# Adapting a minibinder to a mixed surface on propanediol dehydratase

The site studied here, on propanediol dehydratase from Lactobacillales, posed a problem of mixed chemistry. Aromatic and aliphatic side chains lay among charged ones, spread over loops, a strand and the end of a helix. A binder had to reconcile both kinds of surface using side chains from its own helices. All structures and binding effects described here were computed, and none was measured.

Target sequence: MSMVAKPVIVVATDSKGQVLNQILFGIEEEQVAFKVEPTVRENTIASAYQAAISSHFGVGIAFDEKHAILHFKGFPENEPLFIVSVDDNESLMNLGINAARLVKGIPFKNLKKGGDL

Starting binder, 82 residues: MTAEEILEELKEEFAEVVERILESFRAEGKDESTVELKRLDFRVEVYIYSEKIKSEGMDDEDVKELEKFLEEQKEEFEKGLQ

Backbone model:
């Protein structure tokens, strides 16, 4: 049986690359630990939610070829905290920053001013 | 600590968190995206606070008092966003 404590933040992905790296840079900017784990759900919102459930602080991230998602265990599965485009490197970094801020209990950073359309 | 002292400490902690959110709101400006962001901050903190209440094992009367307190804090929070 596992004796390992739950990770602080869980990032669920089977890929390595620029999207993952940008998200992790944001988490590292805030000096918070994380663990990258394989995906276990078919859709990205569900994957982020399961990652959140696996996290000690209830913080999970997943992404696909279009969107990256930050989720929190305290919200319904279909209501993730943030959804950003994987084509926006600043938003990806800020998604990671906000995952860490959620752990630290400090107010969220605005992910993208004026670009929500 | 007595149950009364725990209740008052939880109230004080939550009120401080709400003020921290409102301070960040005032620093960032009052556009609609910032308002929605601070509502999201508040919703997260309500969840965290509710879990603390459950972990303290308070009786039904204390839980009702804390729920009333949360509603009052929500009203004050929304005023602070105006």
């Amino acid at each position: 049986m596992s004796m390992v404590a739950k990770p602080v933040i869980v990032v669920a992905t089977d890929s390595k690359g620029q999207v993952l790296n940008q998200i992790l840079f944001g988490i590292e900017e805030e000096q918070v630990a994380f663990k990258v784990e394989p995906t276990v759900r078919e859709n990205t919102i569900a994957s982020a939610y399961q990652a959140a459930i696996s996290s000690h602080f209830g913080v999970g991230i997943a992404f696909d070829e279009k969107h990256a998602i930050l989720h929190f265990k305290g919200f319904p599965e279909n209501e993730p905290l943030f959804i950003v485009s994987v084509d926006d490197n600043e938003s990806l970094m800020n998604l990671g920053i906000n995952a860490a801020r959620l752990v630290k209990g400090i107010p969220f950073k605005n992910l993208k001013k004026g670009g929500d359309l | 600590m007595t149950a009364e002292e725990i209740l008052e400490e939880l109230k004080e902690e939550f009120a401080e968190v709400v003020e921290r959110i409102l301070e960040s709101f005032r620093a960032e400006g009052k556009d609609e995206s910032t308002v929605e962001l601070k509502r999201l901050d508040f919703r997260v903190e309500v969840y965290i606070y509710s879990e603390k209440i459950k972990s303290e094992g308070m009786d039904d009367e204390d839980v009702k008092e804390l729920e009333k307190f949360l509603e009052e804090q929500k009203e004050e929070f929304e005023k602070g966003l105006q």

In the starting model, the binder's second helix supplied most of the interface. Its L37, L40, V44 and Y47 covered a patch that included target F72, F75, L81, F82, L102 and F108, while binder D41 met target F108 and binder R43 formed a salt bridge with target E79. From the first helix, R20 and S24 rested on target P107. Each round applied substitutions to the working design, meaning the best design so far, and was judged against it.

## Round 1: L40K

The first substitution put lysine in place of binder L40, which lay against target F75, L81, F82 and F108. Predicted affinity was much lower. K40 still reached L81, F82 and F108 and made a hydrogen bond to the L81 backbone, but it lost F75. That bond probably could not repay the cost of bringing a charge into such nonpolar surroundings.

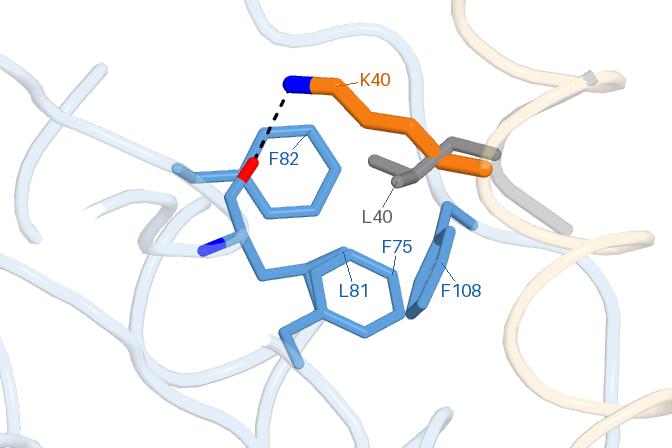
L40K beside target F75, L81, F82 and F108, with the old side chain in gray, the new one in orange and target residues in blue. Here and below, any dashes link polar atoms that lie close in one sampled model; some don't hold up in repeat predictions, and the text doesn't count them.

## Round 2: I48L

Binder I48, further along the second helix, only grazed target F72. Its replacement by leucine came out behind in the prediction. L48 did settle against F72, so the contacts did not explain the loss, although they showed that more contact with this ring was no guarantee of improvement.

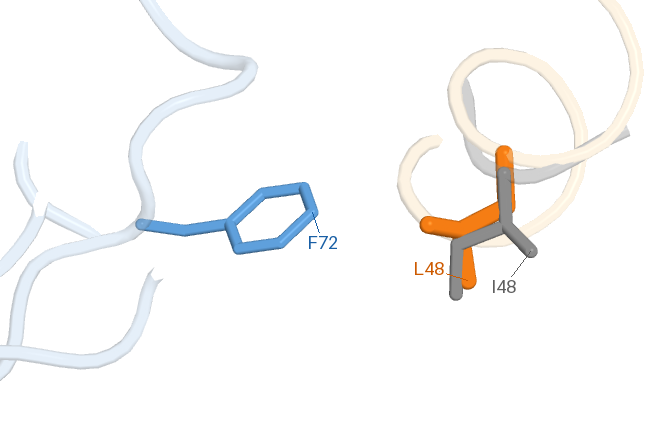
I48L with target F72.

## Round 3: D41I

Binder D41 rested on target P107 and F108 and was hydrogen-bonded to the F108 backbone. Isoleucine here was predicted to be very harmful, and the variant could not be placed on the target with confidence. A hydrocarbon side chain cannot form hydrogen bonds, so the change may have left the loop's backbone without a polar partner.

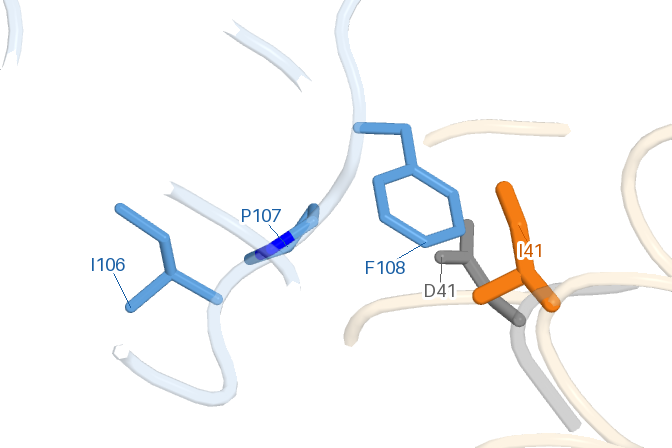
D41I with target I106, P107 and F108.

## Round 4: S24I, R43Y and V44Y

This round enlarged binder S24, which touched target P107, and put tyrosines at R43 and V44. R43 had lain on target F75 while pairing with E79, and V44 had contacted F72, F75, L102 and F108. The result was a large predicted loss, with no reliable model of the complex. Crowding at position 44 and removal of the salt bridge were plausible causes, but the substitutions were not tested separately.

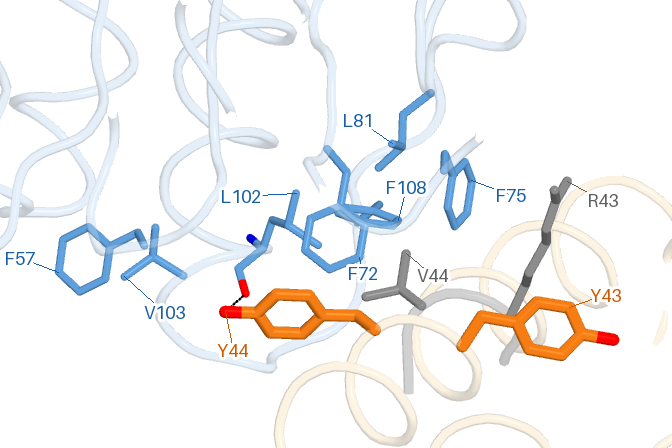
V44Y and R43Y among target residues including F72, F75, L81, L102 and F108.

## Round 5: V17T

Binder V17, in the first helix, had no persistent contact with the target. Threonine was predicted to be harmless but of no clear benefit, and it was not retained. T17 also stayed clear of the target, consistent with a similarly sized replacement outside the interface.

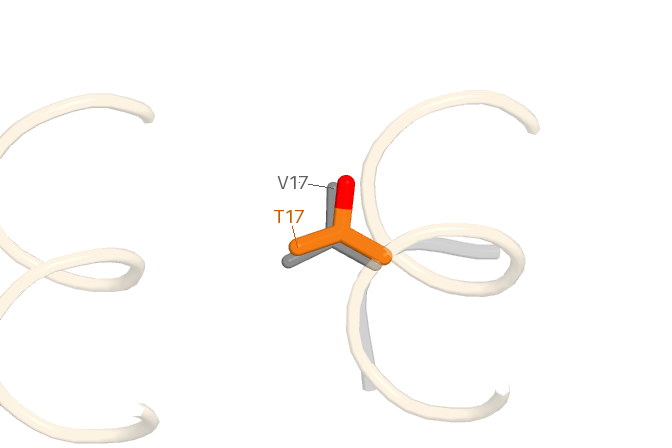
V17T, with no target residue near enough to be drawn.

## Round 6: D31Q

D31, in the loop between the binder's first two helices, only brushed target K113. With glutamine there, the design came out far behind in the prediction, and its position on the target became uncertain. So faint a contact hardly accounted for this. Aspartate may have stabilized the binder's loop or offered a favorable charge near the lysine.

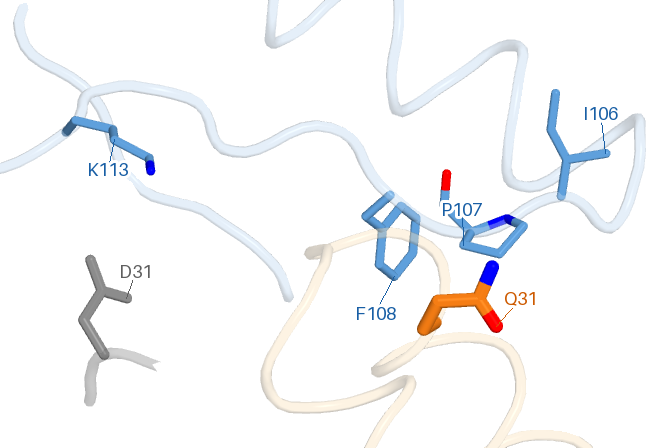
D31Q, superimposed on the earlier design's pose, with target I106, P107, F108 and K113.

## Round 7: L37F, L40F and R43W

Aromatic residues replaced binder L37, L40 and R43 together. L37 had contacted target F82, F108 and N110, L40 had sat among F75, L81, F82 and F108, and R43 had met F75 and E79. The combination was expected to reduce affinity sharply, and no dependable binding arrangement emerged. The rings may have been too bulky for this face, and tryptophan could not keep the salt bridge, but no single substitution could be blamed.

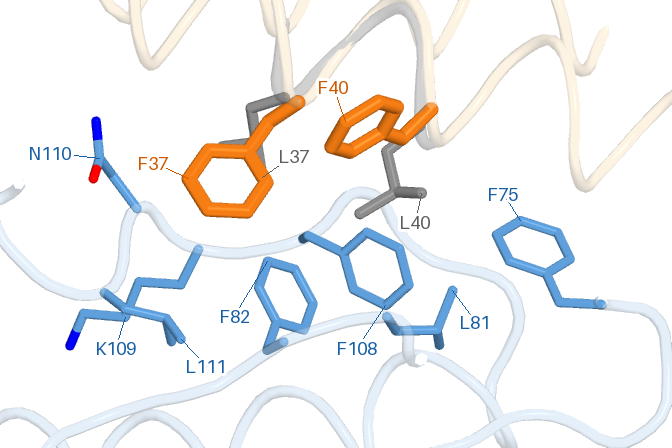
L40F and L37F, overlaid on the earlier design's pose, near target F75, L81, F82, F108 and N110.

## Round 8: S33E, L37F and L40D

Binder S33, marginally in contact with target N110, became glutamate, while the two leucines covering target F82 and F108 became F37 and D40. Predicted affinity was far lower, and the model gave no trustworthy placement. A carboxylate at position 40 would face a burial cost like that inferred for lysine, although the other substitutions may also have contributed.

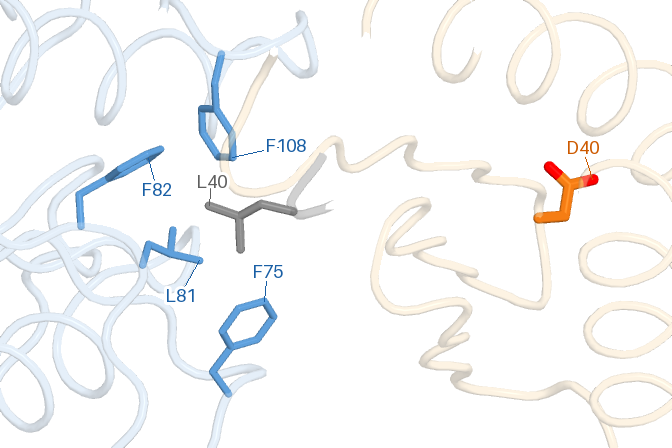
L40D, superimposed on the earlier design's pose, with target F75, L81, F82 and F108.

## Round 9: I21L, E28Y and L40F

Binder I21 had only skimmed target P107, and the binder's loop residue E28 had made slight contact with target F108 and K113. Both were substituted along with L40, the leucine on the aromatic patch. The variant came out well behind in the prediction and lacked a credible pose. It shared L40F with round 7, which cast suspicion on a ring at that position without isolating its effect.

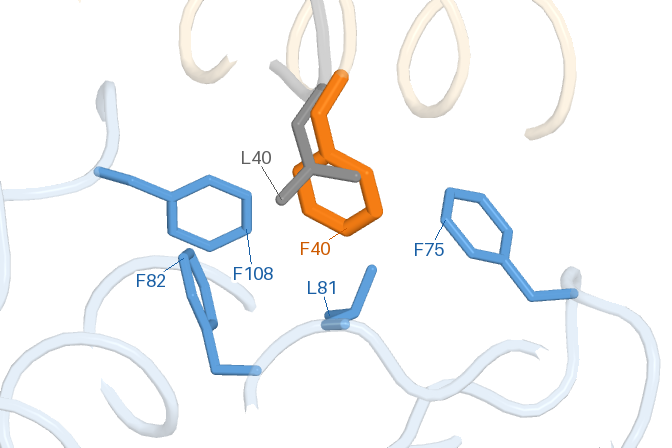
L40F, overlaid on the earlier design's pose, with target F75, L81, F82 and F108.

## Round 10: D41Q, I48K and F77L

These substitutions replaced binder D41, bonded to the target F108 backbone; I48, at the edge of target F72; and F77, a third-helix residue with no stable target contact. Together they gave a plain predicted gain, and all three entered the working design.

Q41 kept the contacts with P107 and F108, including the hydrogen bond, and added a bond to the target I106 backbone. K48 bonded to the backbone of target L102 and V103, while L77 stayed away from the target. Binder L40 and V44 both lost contact with F108.

Glutamine reaches further than aspartate, and its amide can both donate and accept hydrogen bonds. Lysine's amino group suits the carbonyls typically exposed at the end of a helix. Better pairing with the target backbone was therefore a likely explanation, though this round could not apportion the credit.

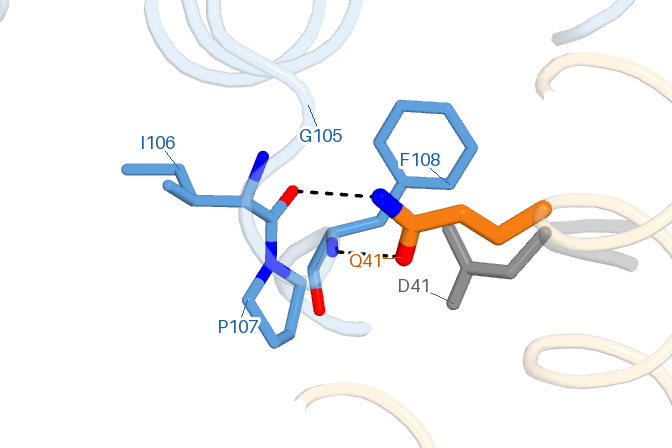
D41Q alongside target G105, I106, P107 and F108.

## Round 11: K48L

Leucine next replaced binder K48, the partner of the target L102 and V103 backbone. This was predicted to be strongly harmful. L48 lay on target F72 and gave up those hydrogen bonds. Binder Q41 also lost its bond to I106, and V44 exchanged L102 for F108, while binder S33 gained contact with target K112. These wider changes suggested that lysine helped to hold the helix in position, as well as making bonds of its own.

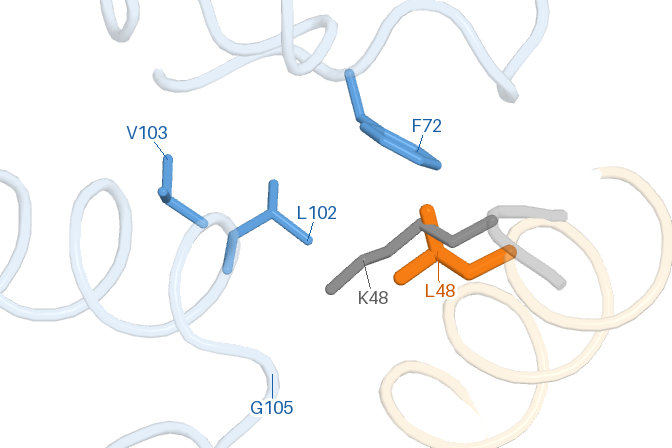
K48L with target F72, L102, V103 and G105.

## Round 12: V17T

Threonine was tried again at binder V17, which still had no lasting target contact. Predicted affinity was essentially unchanged, and valine was kept. As before, T17 did not engage the target, so its hydroxyl apparently added nothing to the interface.

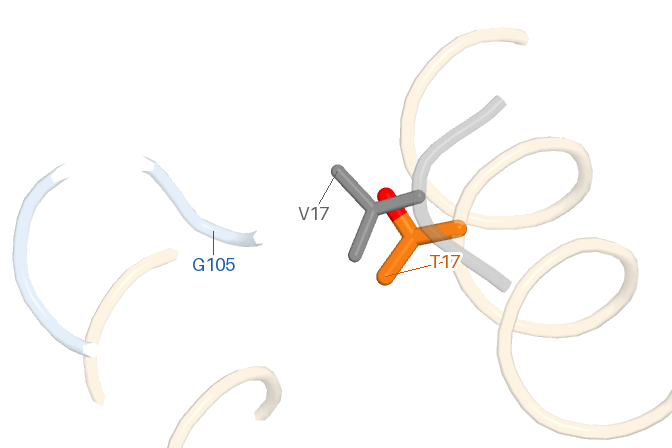
V17T with target G105.

## Round 13: V44T

Binder V44 now contacted target F72, F75 and L102. Exchanging it for threonine produced a predicted loss. T44 kept those neighbors and added L81, so the difficulty was probably chemical. Threonine has nearly the shape of valine, but here it brought a hydroxyl among nonpolar side chains with no evident hydrogen-bond partner.

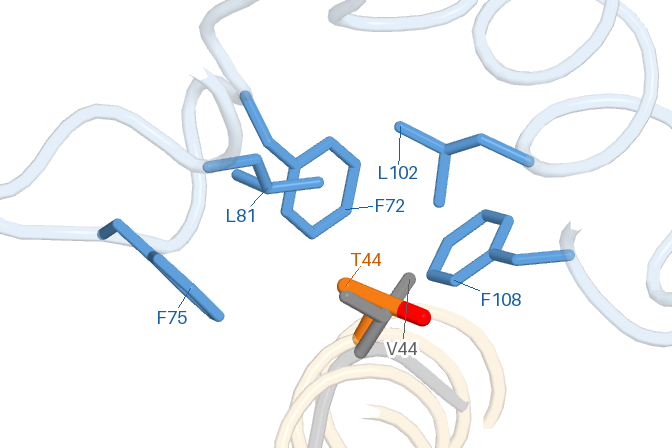
V44T surrounded by target F72, F75, L81, L102 and F108.

## Round 14: V17I, K48L and K68R

Binder K48, bonded to the backbone of target L102 and V103, again became leucine, alongside conservative substitutions at V17 and K68, neither of which steadily touched the target. The variant came out behind in the prediction. L48 returned to F72, and the Q41 bond to I106 again disappeared. Binder V44 regained target F108, and Y47 lost target K73.

Given round 11, the missing lysine was the likeliest cause. I17 and R68 made no regular target contact, leaving the milder loss in this round unexplained.

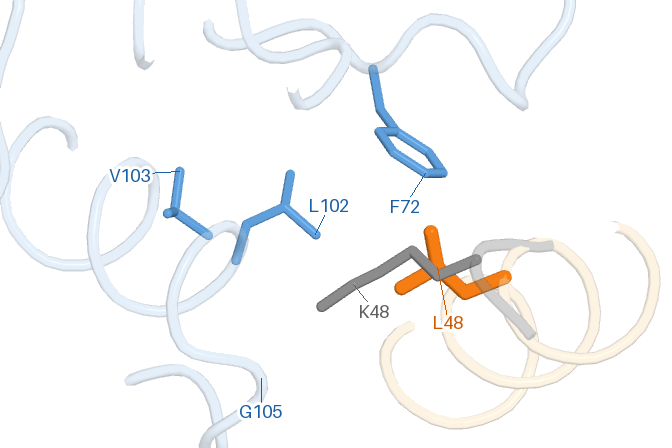
K48L shown with target F72, L102, V103 and G105.

## Round 15: Q41R

Binder Q41, which lay on target P107 and F108 and bonded to the I106 and F108 backbone, was changed to arginine. The substitution was expected to reduce affinity. R41 bonded to the backbone of target R101, L102 and I106 and touched G105 and F108, but lost both P107 and the F108 hydrogen bond. Elsewhere, binder S33 bonded to target N110 and L40 regained F108.

The new bonds did not compensate. Aspartate and glutamine had both engaged the F108 backbone, suggesting that this particular partner mattered and that arginine was poorly shaped to serve it.

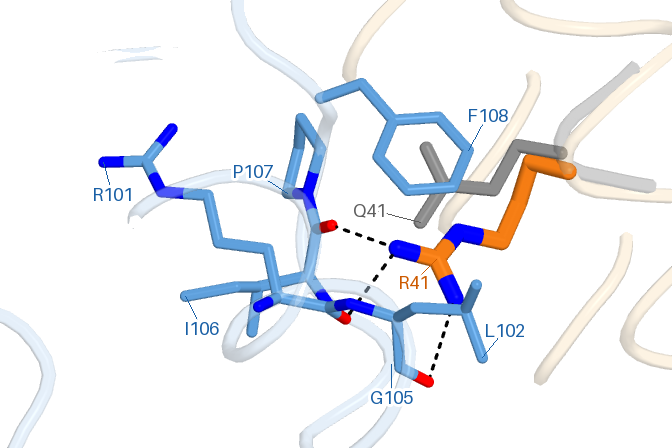
Q41R with target R101, L102, G105, I106, P107 and F108.

## Round 16: I21L

In the working design, binder I21 had no consistent contact with the target. Leucine, this time introduced alone, was predicted to be helpful and was carried forward. L21 rested against target P107, probably because its branch point, further from the backbone, let it reach the proline ring. Its presence in round 9 had evidently been a poor guide to its individual effect.

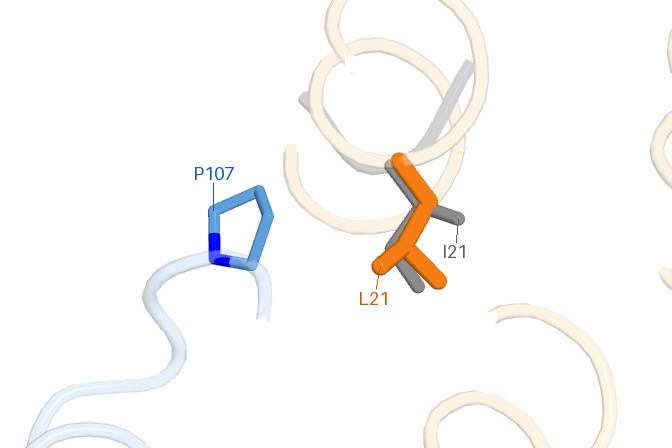
I21L with target P107.

## Round 17: Q41V

Valine was substituted for binder Q41, removing the amide that bonded to the backbone of target I106 and F108. Predicted affinity was far lower, and glutamine stayed. V41 touched only F108, and binder L21 lost its contact with P107. As with isoleucine in round 3, a branched nonpolar residue seemed unable to replace a polar link to this loop.

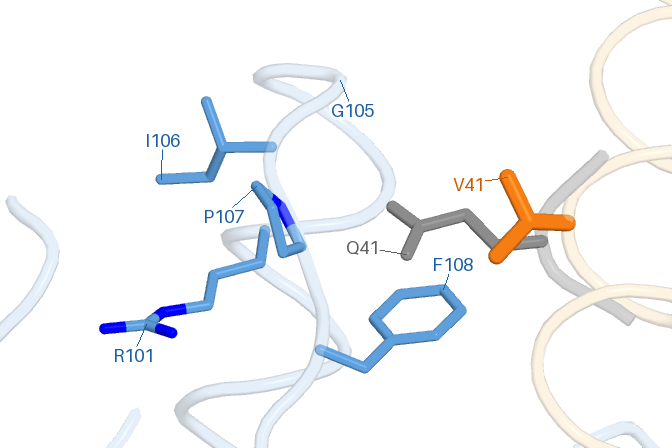
Q41V with target R101, G105, I106, P107 and F108.

## The final design

The best design was that of round 16, carrying I21L, D41Q, I48K and F77L. It came out far ahead of the starting binder in the prediction, and its interface was modelled with confidence.

Final sequence: MTAEEILEELKEEFAEVVERLLESFRAEGKDESTVELKRLQFRVEVYKYSEKIKSEGMDDEDVKELEKFLEEQKEELEKGLQ

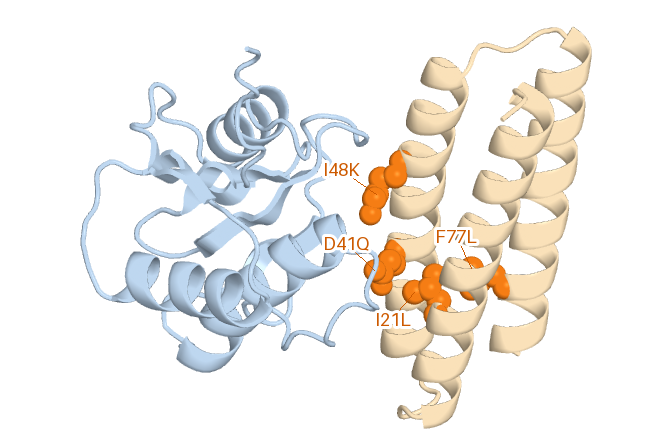
The final complex, with the target in pale blue, the binder in pale orange and side chains that differ from the start as orange spheres.

## What the target wants from a binder

The predictions favored a nonpolar center of moderately sized side chains. In the final model, binder L37 covered target F82, F108 and N110, L40 covered F75 and F82, and V44 met F72, F75, L81 and L102. Charge at position 40 and a hydroxyl at 44 were disfavored. Aromatic replacements at 37, 40, 43 and 44 also fared badly, though only in combinations. Binder Y47, against target F72, K73 and G74, and R43, paired with target E79, were retained, but neither was varied alone.

Beside this center, the predictions favored polar side chains that reached the target backbone: glutamine at binder position 41 for I106 and F108, and lysine at 48 for L102. Isoleucine, valine and arginine at 41 were predicted to weaken binding, as were leucine at 48 and glutamine in place of the binder's loop residue D31. On the first helix, leucine was preferred at 21, where it joined R20 and S24 on target P107. Position 17 tolerated threonine, and the contribution of L77 remained unresolved.